User: How does this nanobody sit on its target, a bacterial DUF2442 domain-containing protein?

Target: MFYPRIKDVKPLKDYTLIVAFDNGQIKKYDMRPLIAMPPFDILKDPLLFSMARVEAGGYGISWSDELDLSEYELWEHGELIANADAPPEG

Starting nanobody: QLQLVESGGGLVQAGGSLRLSCTASGSTVLMGWFRQGPGKEREFVASIIVGSGRTYYVDSVKGRFTISRDNAKNTLYLQMNSLKSEDTAVYYCAAIPPGPSDGKIHWGKGTRVTVSS

A model of the two together, with the target as the first chain:
Amino acid sequence: MFYPRIKDVKPLKDYTLIVAFDNGQIKKYDMRPLIAMPPFDILKDPLLFSMARVEAGGYGISWSDELDLSEYELWEHGELIANADAPPEG
Amino acid sequence: QLQLVESGGGLVQAGGSLRLSCTASGSTVLMGWFRQGPGKEREFVASIIVGSGRTYYVDSVKGRFTISRDNAKNTLYLQMNSLKSEDTAVYYCAAIPPGPSDGKIHWGKGTRVTVSS
Repeated sequence: MFYPRIKDVKPLKDYTLIVAFDNGQIKKYDMRPLIAMPPFDILKDPLLFSMARVEAGGYGISWSDELDLSEYELWEHGELIANADAPPEG
Repeated sequence: QLQLVESGGGLVQAGGSLRLSCTASGSTVLMGWFRQGPGKEREFVASIIVGSGRTYYVDSVKGRFTISRDNAKNTLYLQMNSLKSEDTAVYYCAAIPPGPSDGKIHWGKGTRVTVSS
């Protein structure tokens, strides 16, 4: 259990998730491959996709009681786009 | 390139059981089984989210089929119990790898299941 916990999630209209972690890193995660098959195919509806929320304790995000992704997946396979603890090279 | 290799298909009497296996050559986020019966479109059977282990089933197989995965062997299973003649189909392993892709499902070659009455 060595993955940062999720602090916040922002679903974008292009099926990108912007995920903020409690270690200060922000990653983007592309959901478009996953919506190709059940159970994530229902998220092709953008209203449902927009309902993403962080689960209690930051161990994942969910769209419903039956549909979620873990912090492991978002951390391990997300693409880093910001890092609050690394100074820019000057 | 993700490769999916199925096994376990065969001929079985109605009411019988069969276990399908699918070994993946690389990482996956979502795995599942689809099937295509004679003269029919390919249809969803079951899926499993690799990270959480959460499973999903089409209604017609609930209570009879169990999807599972051995993470160490990177192998997906479908335990099929109480088989019916309408379960006769070619069963396809399906997977979504992590990271950028063209949004397409990766498919195995299929394994044939025939349920005799």

Model: The complexes are computer models, so every structure and binding outcome is predicted rather than measured. The nanobody's Leu30, Phe34, Ala94, Ile96 and Ile105 surround the target's Met37, a loop residue in a largely hydrophobic stretch from Pro33 to Phe40. Its Ser47, Arg54 and Tyr56 add hydrogen bonds to the target backbone.

User: What happens if a candidate changes the binder's leucine 30 to methionine and aspartate 102 to phenylalanine?

Model: Leu30 touches target Leu34, Met37, Pro39 and Phe40, while Asp102 has no stable partner. Predicted affinity decreases. Phe102 reaches target Arg32, but Met30 loses Pro39, and the binder's Ala94, Ile96 and Pro98 also shed contacts, suggesting a looser fit.

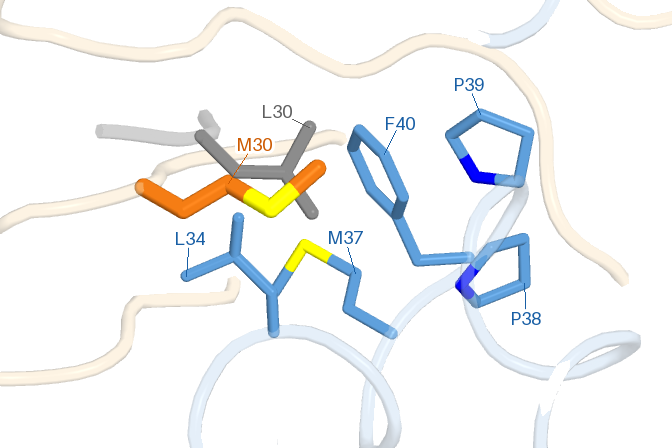
Leucine 30 to methionine, with the old side chain gray, the new one orange, and target residues, including Met37 and Pro39, blue. These views use one predicted model apiece and draw its polar contacts as dashes; only those that persist from model to model count as bonds in the text.

User: What about tyrosine 56 to threonine, proline 98 to alanine and serine 101 to isoleucine?

Model: Tyr56 meets target Pro39 and Glu66, Pro98 meets His77, and Ser101 grazes Pro33. These mutations are expected to reduce affinity. Ala98 keeps His77, but Ile101 has no lasting contact, and Thr56 loses both the packing and the backbone hydrogen bond with Glu66, a plausible cost.

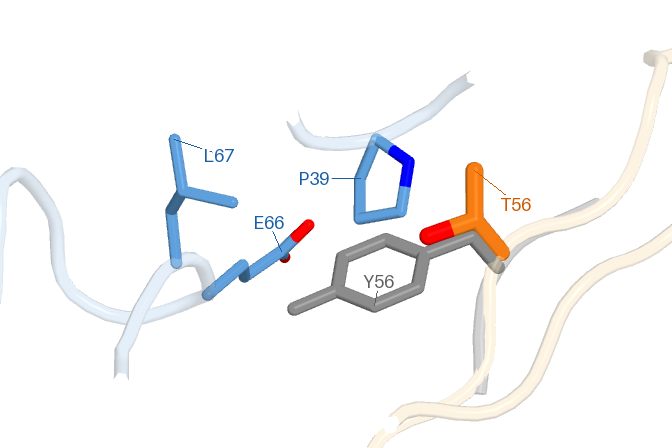
Tyrosine 56 to threonine, beside target Pro39 and Glu66.

User: And leucine 30 to tyrosine?

Model: Leu30 sits amid the target's hydrophobic stretch. Predicted affinity falls sharply, and no reliable pose emerges. A large ring with a polar tip probably fits poorly there.

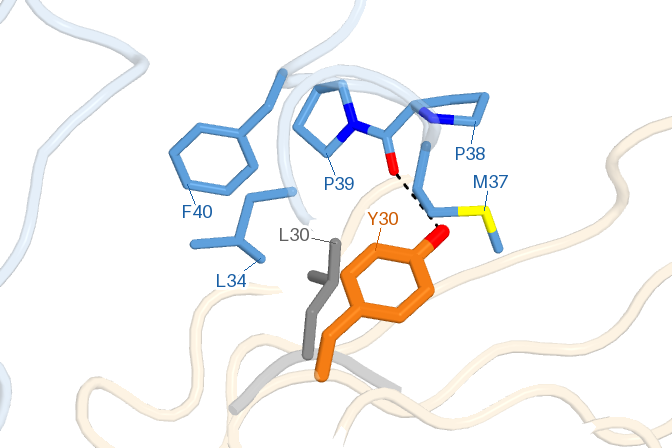
Leucine 30 to tyrosine, with target Leu34, Met37 and Phe40.

User: Valine 29 to lysine with proline 98 to serine?

Model: Val29 contacts target Leu34 and Glu73, and Pro98 rests against His77. The pair lowers predicted affinity. Lys29 loses Glu73 despite their opposite charges, and Ser98 only skims His77, so lost packing may be responsible.

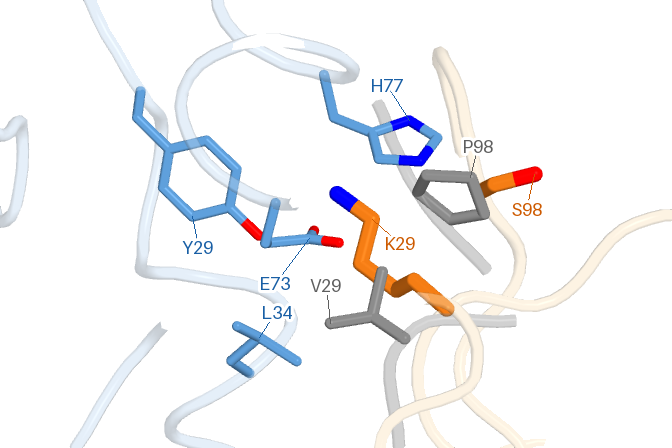
Valine 29 to lysine and proline 98 to serine, near target Leu34, Glu73 and His77.

User: How does aspartate 102 to phenylalanine do alone?

Model: Asp102 has no consistent contact. Replacing it is expected to reduce affinity. The ring merely brushes target Arg32, and the contacts offer no clear explanation.

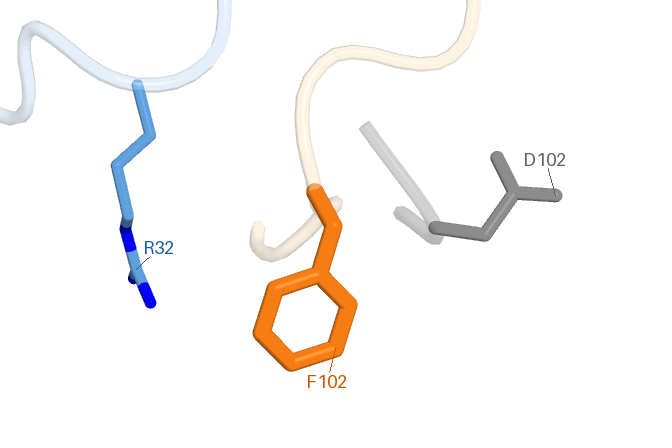
Aspartate 102 to phenylalanine near target Arg32, with the old binder overlaid on the new pose.

User: Serine 47 to valine, arginine 54 to histidine and serine 101 to threonine?

Model: Ser47 hydrogen-bonds to the target backbone at Pro38, Arg54 does so at Asp65 and Glu66, and Ser101 grazes Pro33. Predicted affinity drops steeply, with no dependable pose. Valine lacks serine's hydroxyl and histidine lacks arginine's reach, so those bonds are probably lost.

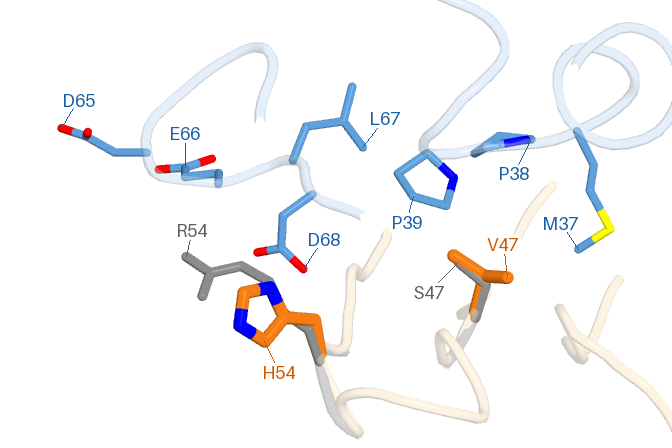
Arginine 54 to histidine and serine 47 to valine, overlaid on the earlier pose near target Pro38, Asp65 and Glu66.

User: Serine 101 to glycine with aspartate 102 to phenylalanine?

Model: Of the two, only Ser101 touches the target, lightly at Pro33. Predicted affinity increases, making this the best design so far and the base for further mutations. The Gly101 backbone hydrogen-bonds to target Asp30, which binder Pro100 now also contacts, while Phe102 grazes Pro33. Since Phe102 alone is unfavorable, glycine makes the difference here, perhaps by letting the loop bend toward Asp30.

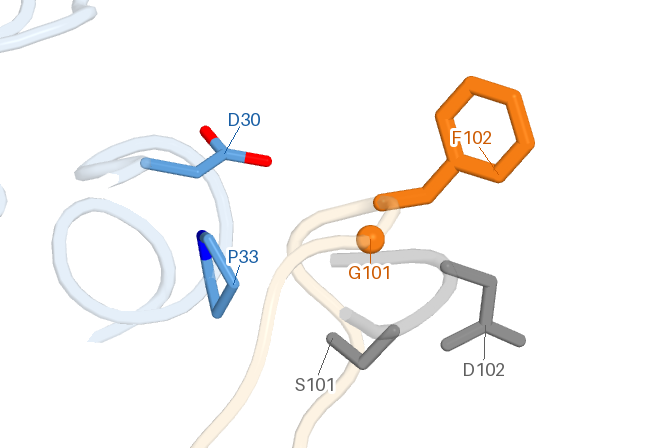
Serine 101 to glycine and aspartate 102 to phenylalanine, with target Asp30 and Pro33.

User: What does isoleucine 96 to tyrosine do?

Model: Ile96 lies against target Pro33, Leu34 and Met37. The mutation is expected to reduce affinity greatly. The binder cannot be placed reliably, possibly because the ring crowds that surface.

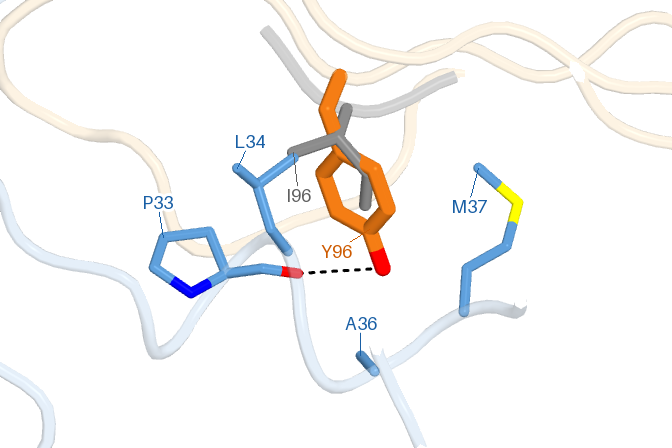
Isoleucine 96 to tyrosine, beside target Pro33, Leu34 and Met37.

User: Leucine 30 to methionine, glycine 101 to arginine and glycine 103 to leucine?

Model: Leu30 covers the hydrophobic stretch, Gly101 bonds to target Asp30, and Gly103 skims Arg32, Pro33 and Ala36. A large decrease in predicted affinity follows, without a trustworthy pose. Bulky replacements for both glycines may restrict the loop, though no single mutation can be blamed.

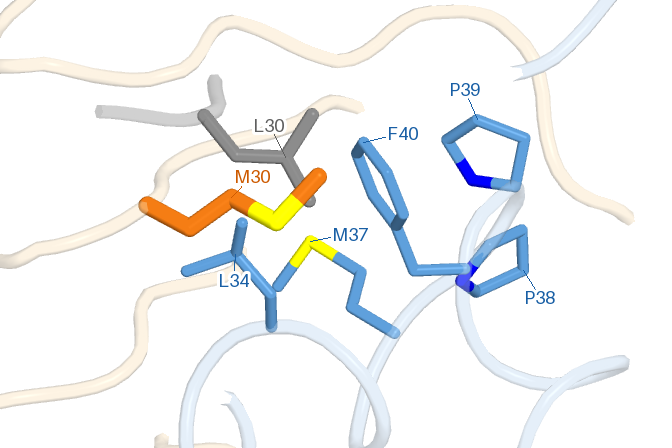
Leucine 30 to methionine, with target Leu34, Met37 and Phe40.

User: And proline 100 to serine?

Model: Pro100 rests on target Asp30. Predicted affinity goes down. Ser100 hardly reaches Asp30, and although Phe102 gains target Tyr15, Arg32 and Ile35, the binder's Val29, Tyr56 and Ile96 lose interactions. Proline's rigidity may support this particular arrangement.

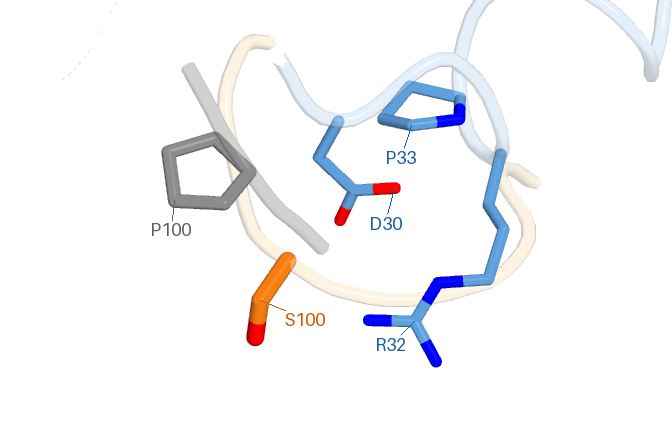
Proline 100 to serine, near target Asp30, Arg32 and Pro33.

User: Tyrosine 56 to phenylalanine, glycine 99 to serine and phenylalanine 102 to asparagine?

Model: Tyr56 holds target Pro39 and Glu66, and the other two brush Pro33. This candidate has much lower predicted affinity. Phe56, lacking the hydroxyl, loses Glu66, Ser99 makes only glancing contacts, and Asn102 finds no partner. Binder Leu30 also leaves target Pro39 and Phe40, so several losses probably add up.

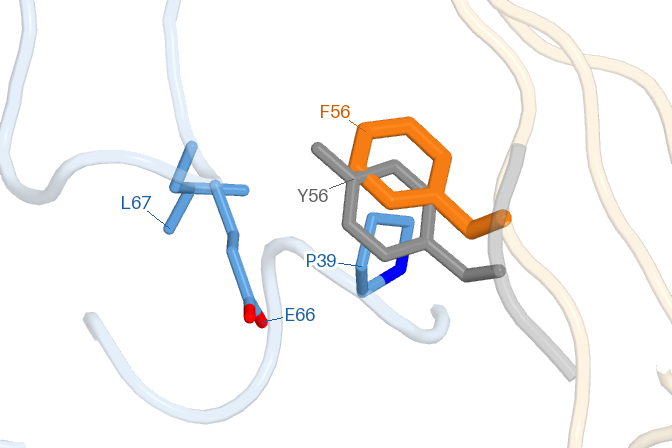
Tyrosine 56 to phenylalanine, beside target Pro39 and Glu66.

User: Valine 29 to tyrosine, proline 100 to tyrosine and glycine 101 to glutamate?

Model: Val29 touches target Leu34 and Glu73, while Pro100 and Gly101 engage Asp30. Predicted affinity plunges, and the pose is uncertain. The rings may be too bulky, and glutamate could repel Asp30.

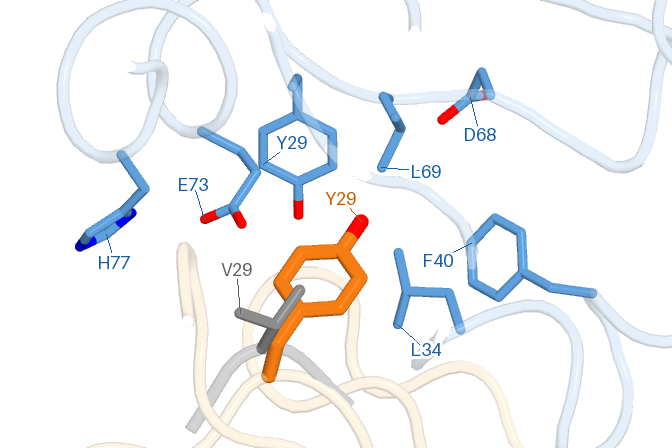
Valine 29 to tyrosine, with target Leu34, Glu73 and His77.

User: How about leucine 30 to phenylalanine and arginine 54 to leucine?

Model: Leu30 occupies the hydrophobic stretch. Arg54 here touches target Glu66, bonds to the Asp65 backbone and forms a salt bridge with Asp68. Together the mutations are expected to reduce affinity substantially. The binder shifts, Phe30 loses target Pro39, and Leu54 meets Leu69 and Ser70 instead. Removing a positive charge from that acidic patch likely contributes.

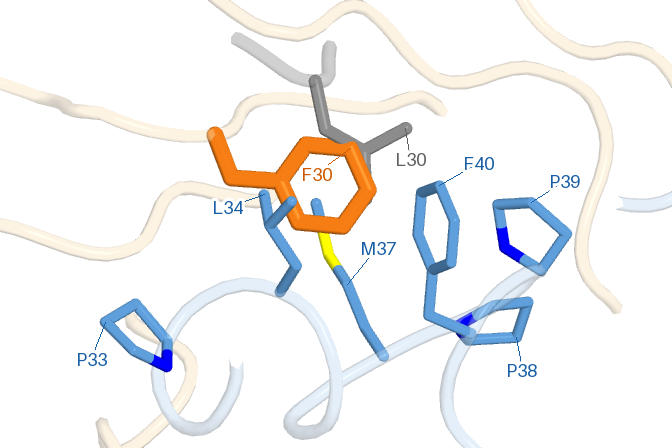
Leucine 30 to phenylalanine, among target Leu34, Met37, Pro39 and Phe40.

User: Lysine 104 to tyrosine with isoleucine 105 to tryptophan?

Model: Lys104 grazes target Ala36, and Ile105 sits against Ala36 and Met37. Predicted affinity decreases greatly, leaving no credible pose. Tryptophan may overfill the space beside Met37, but this candidate cannot separate the two mutations.

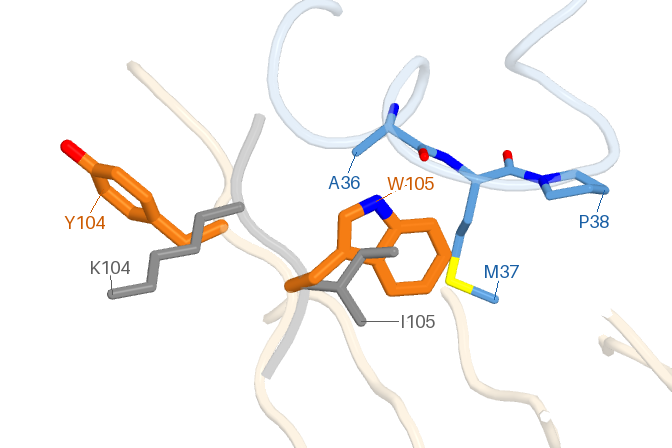
Isoleucine 105 to tryptophan and lysine 104 to tyrosine, overlaid on the earlier pose beside target Ala36 and Met37.

User: Isoleucine 96 to valine with isoleucine 105 to methionine?

Model: Both isoleucines touch target Met37, with Ile96 also on Pro33 and Leu34, and Ile105 on Ala36. Affinity is predicted to decline. Met105 keeps its partners, but Val96 retains only Pro33, and binder Leu30 loses target Pro39 and Phe40. Thinner central packing seems to outweigh new loop contacts with target Tyr15 and Arg32.

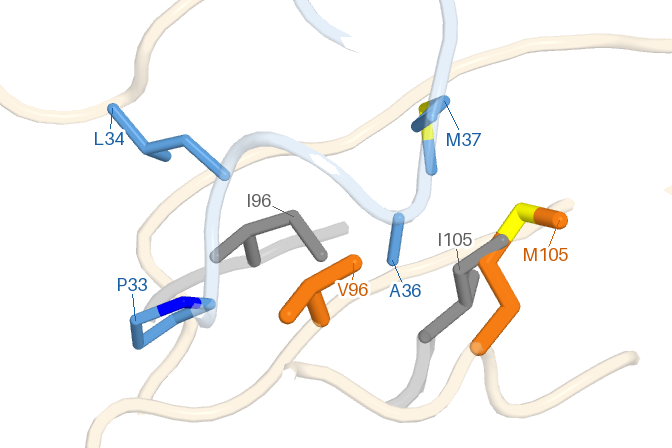
Isoleucine 96 to valine and isoleucine 105 to methionine, with target Pro33, Leu34, Ala36 and Met37.

User: Leucine 30 to methionine, isoleucine 96 to glutamine and proline 100 to serine?

Model: Leu30 and Ile96 share target Leu34 and Met37, and Pro100 contacts Asp30. The combination is expected to enhance affinity greatly and becomes the best design so far. The binder settles differently: Met30 touches target Leu34, Met37 and Phe40, Gln96 meets Pro33 and Ala36, and Ser100 skims Arg32 and Pro33. Binder Val29 trades its old partners for Pro33, Phe34 gains Pro38 and Ile49 gains Leu34, though Tyr56 loses its hydrogen bond. Met30 and Ser100 both appear in earlier unfavorable candidates, so the benefit may depend on the shifted pose, with no one mutation earning the credit.

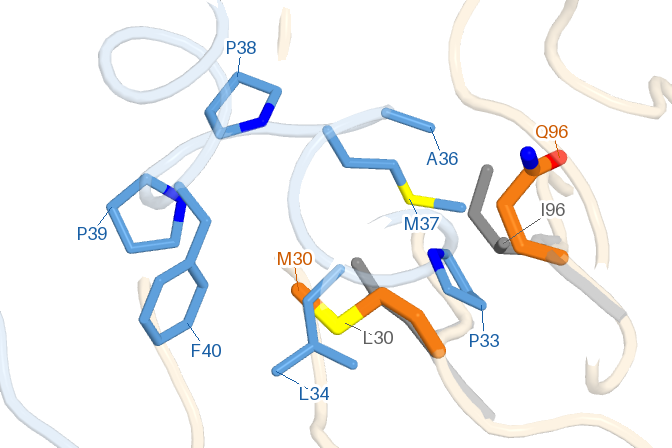
Leucine 30 to methionine and isoleucine 96 to glutamine near target Pro33, Met37 and Phe40, with the old binder overlaid on the new pose.

User: What about lysine 104 to tyrosine alone?

Model: Lys104 now has no stable target contact. Predicted affinity rises, so Tyr104 joins the best design so far. It has no stable partner either, leaving the gain unexplained. The result casts suspicion on tryptophan in the earlier pairing, although the surrounding design differs.

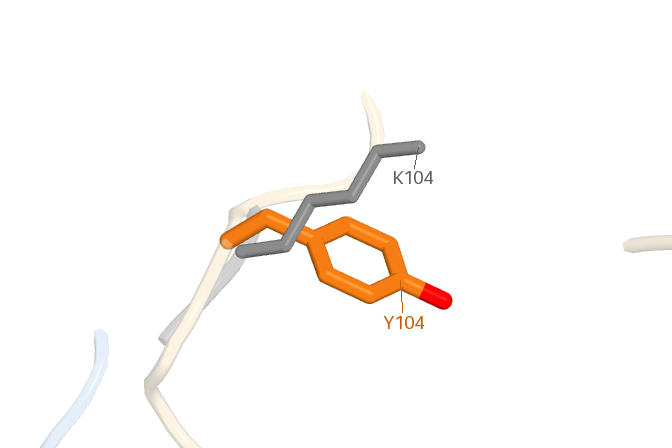
Lysine 104 to tyrosine, with no target residue near enough to show.

User: And alanine 94 to isoleucine?

Model: Ala94 touches target Met37. This mutation sharply reduces predicted affinity. Ile94 loses that contact, and binder Ser52 loses target Tyr72. The branched side chain probably cannot fit where a methyl group does.

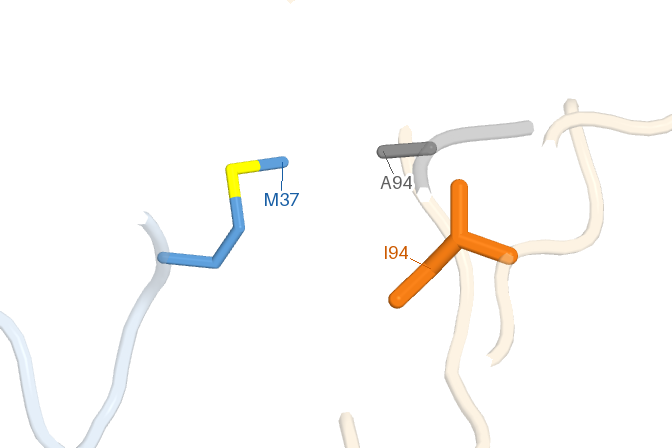
Alanine 94 to isoleucine, with target Met37.

User: Which design is best overall?

Model: It is the one carrying Met30, Gln96, Ser100, Gly101, Phe102 and Tyr104. Its predicted affinity is far above the starting design's, and its interface is modeled with confidence.

Final nanobody: QLQLVESGGGLVQAGGSLRLSCTASGSTVMMGWFRQGPGKEREFVASIIVGSGRTYYVDSVKGRFTISRDNAKNTLYLQMNSLKSEDTAVYYCAAQPPGSGFGYIHWGKGTRVTVSS

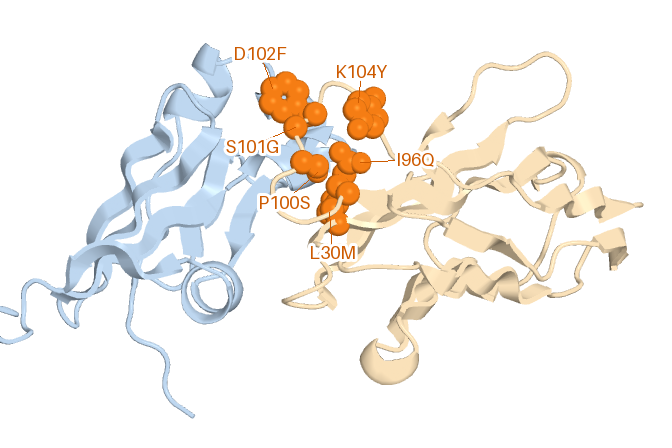
The final complex, with the target pale blue, the binder pale orange and the mutated side chains as orange spheres.

User: What does this target want from a binder?

Model: The predictions favor closely fitted, mostly nonpolar cover from target Pro33 to Phe40. The binder supplies it through aliphatic Val29, Met30, Ile49 and Ile105, aromatic Phe34, Phe44 and Tyr56, and a small Ala94. Glutamine suits position 96, at least alongside Met30 and Ser100.

Around that center, the favored design has polar anchors: binder Ser47 bonds to the target's Pro38 backbone, Arg54 pairs with Asp68, and the backbones of Ser52 and Gly99 bond to Glu73 and Arg32 respectively. Glycine is preferred at binder position 101, next to a Phe102 that ends up against target Tyr15, Arg32, Ile35, Ala36 and Lys44.

The predictions disfavor aromatic rings at binder positions 30 and 96, extra bulk at 94 and probably 105, and combinations that replace Ser47, Arg54, Tyr56 or Gly101. Around the target's Met37, they favor side chains that fit together over side chains that are simply larger.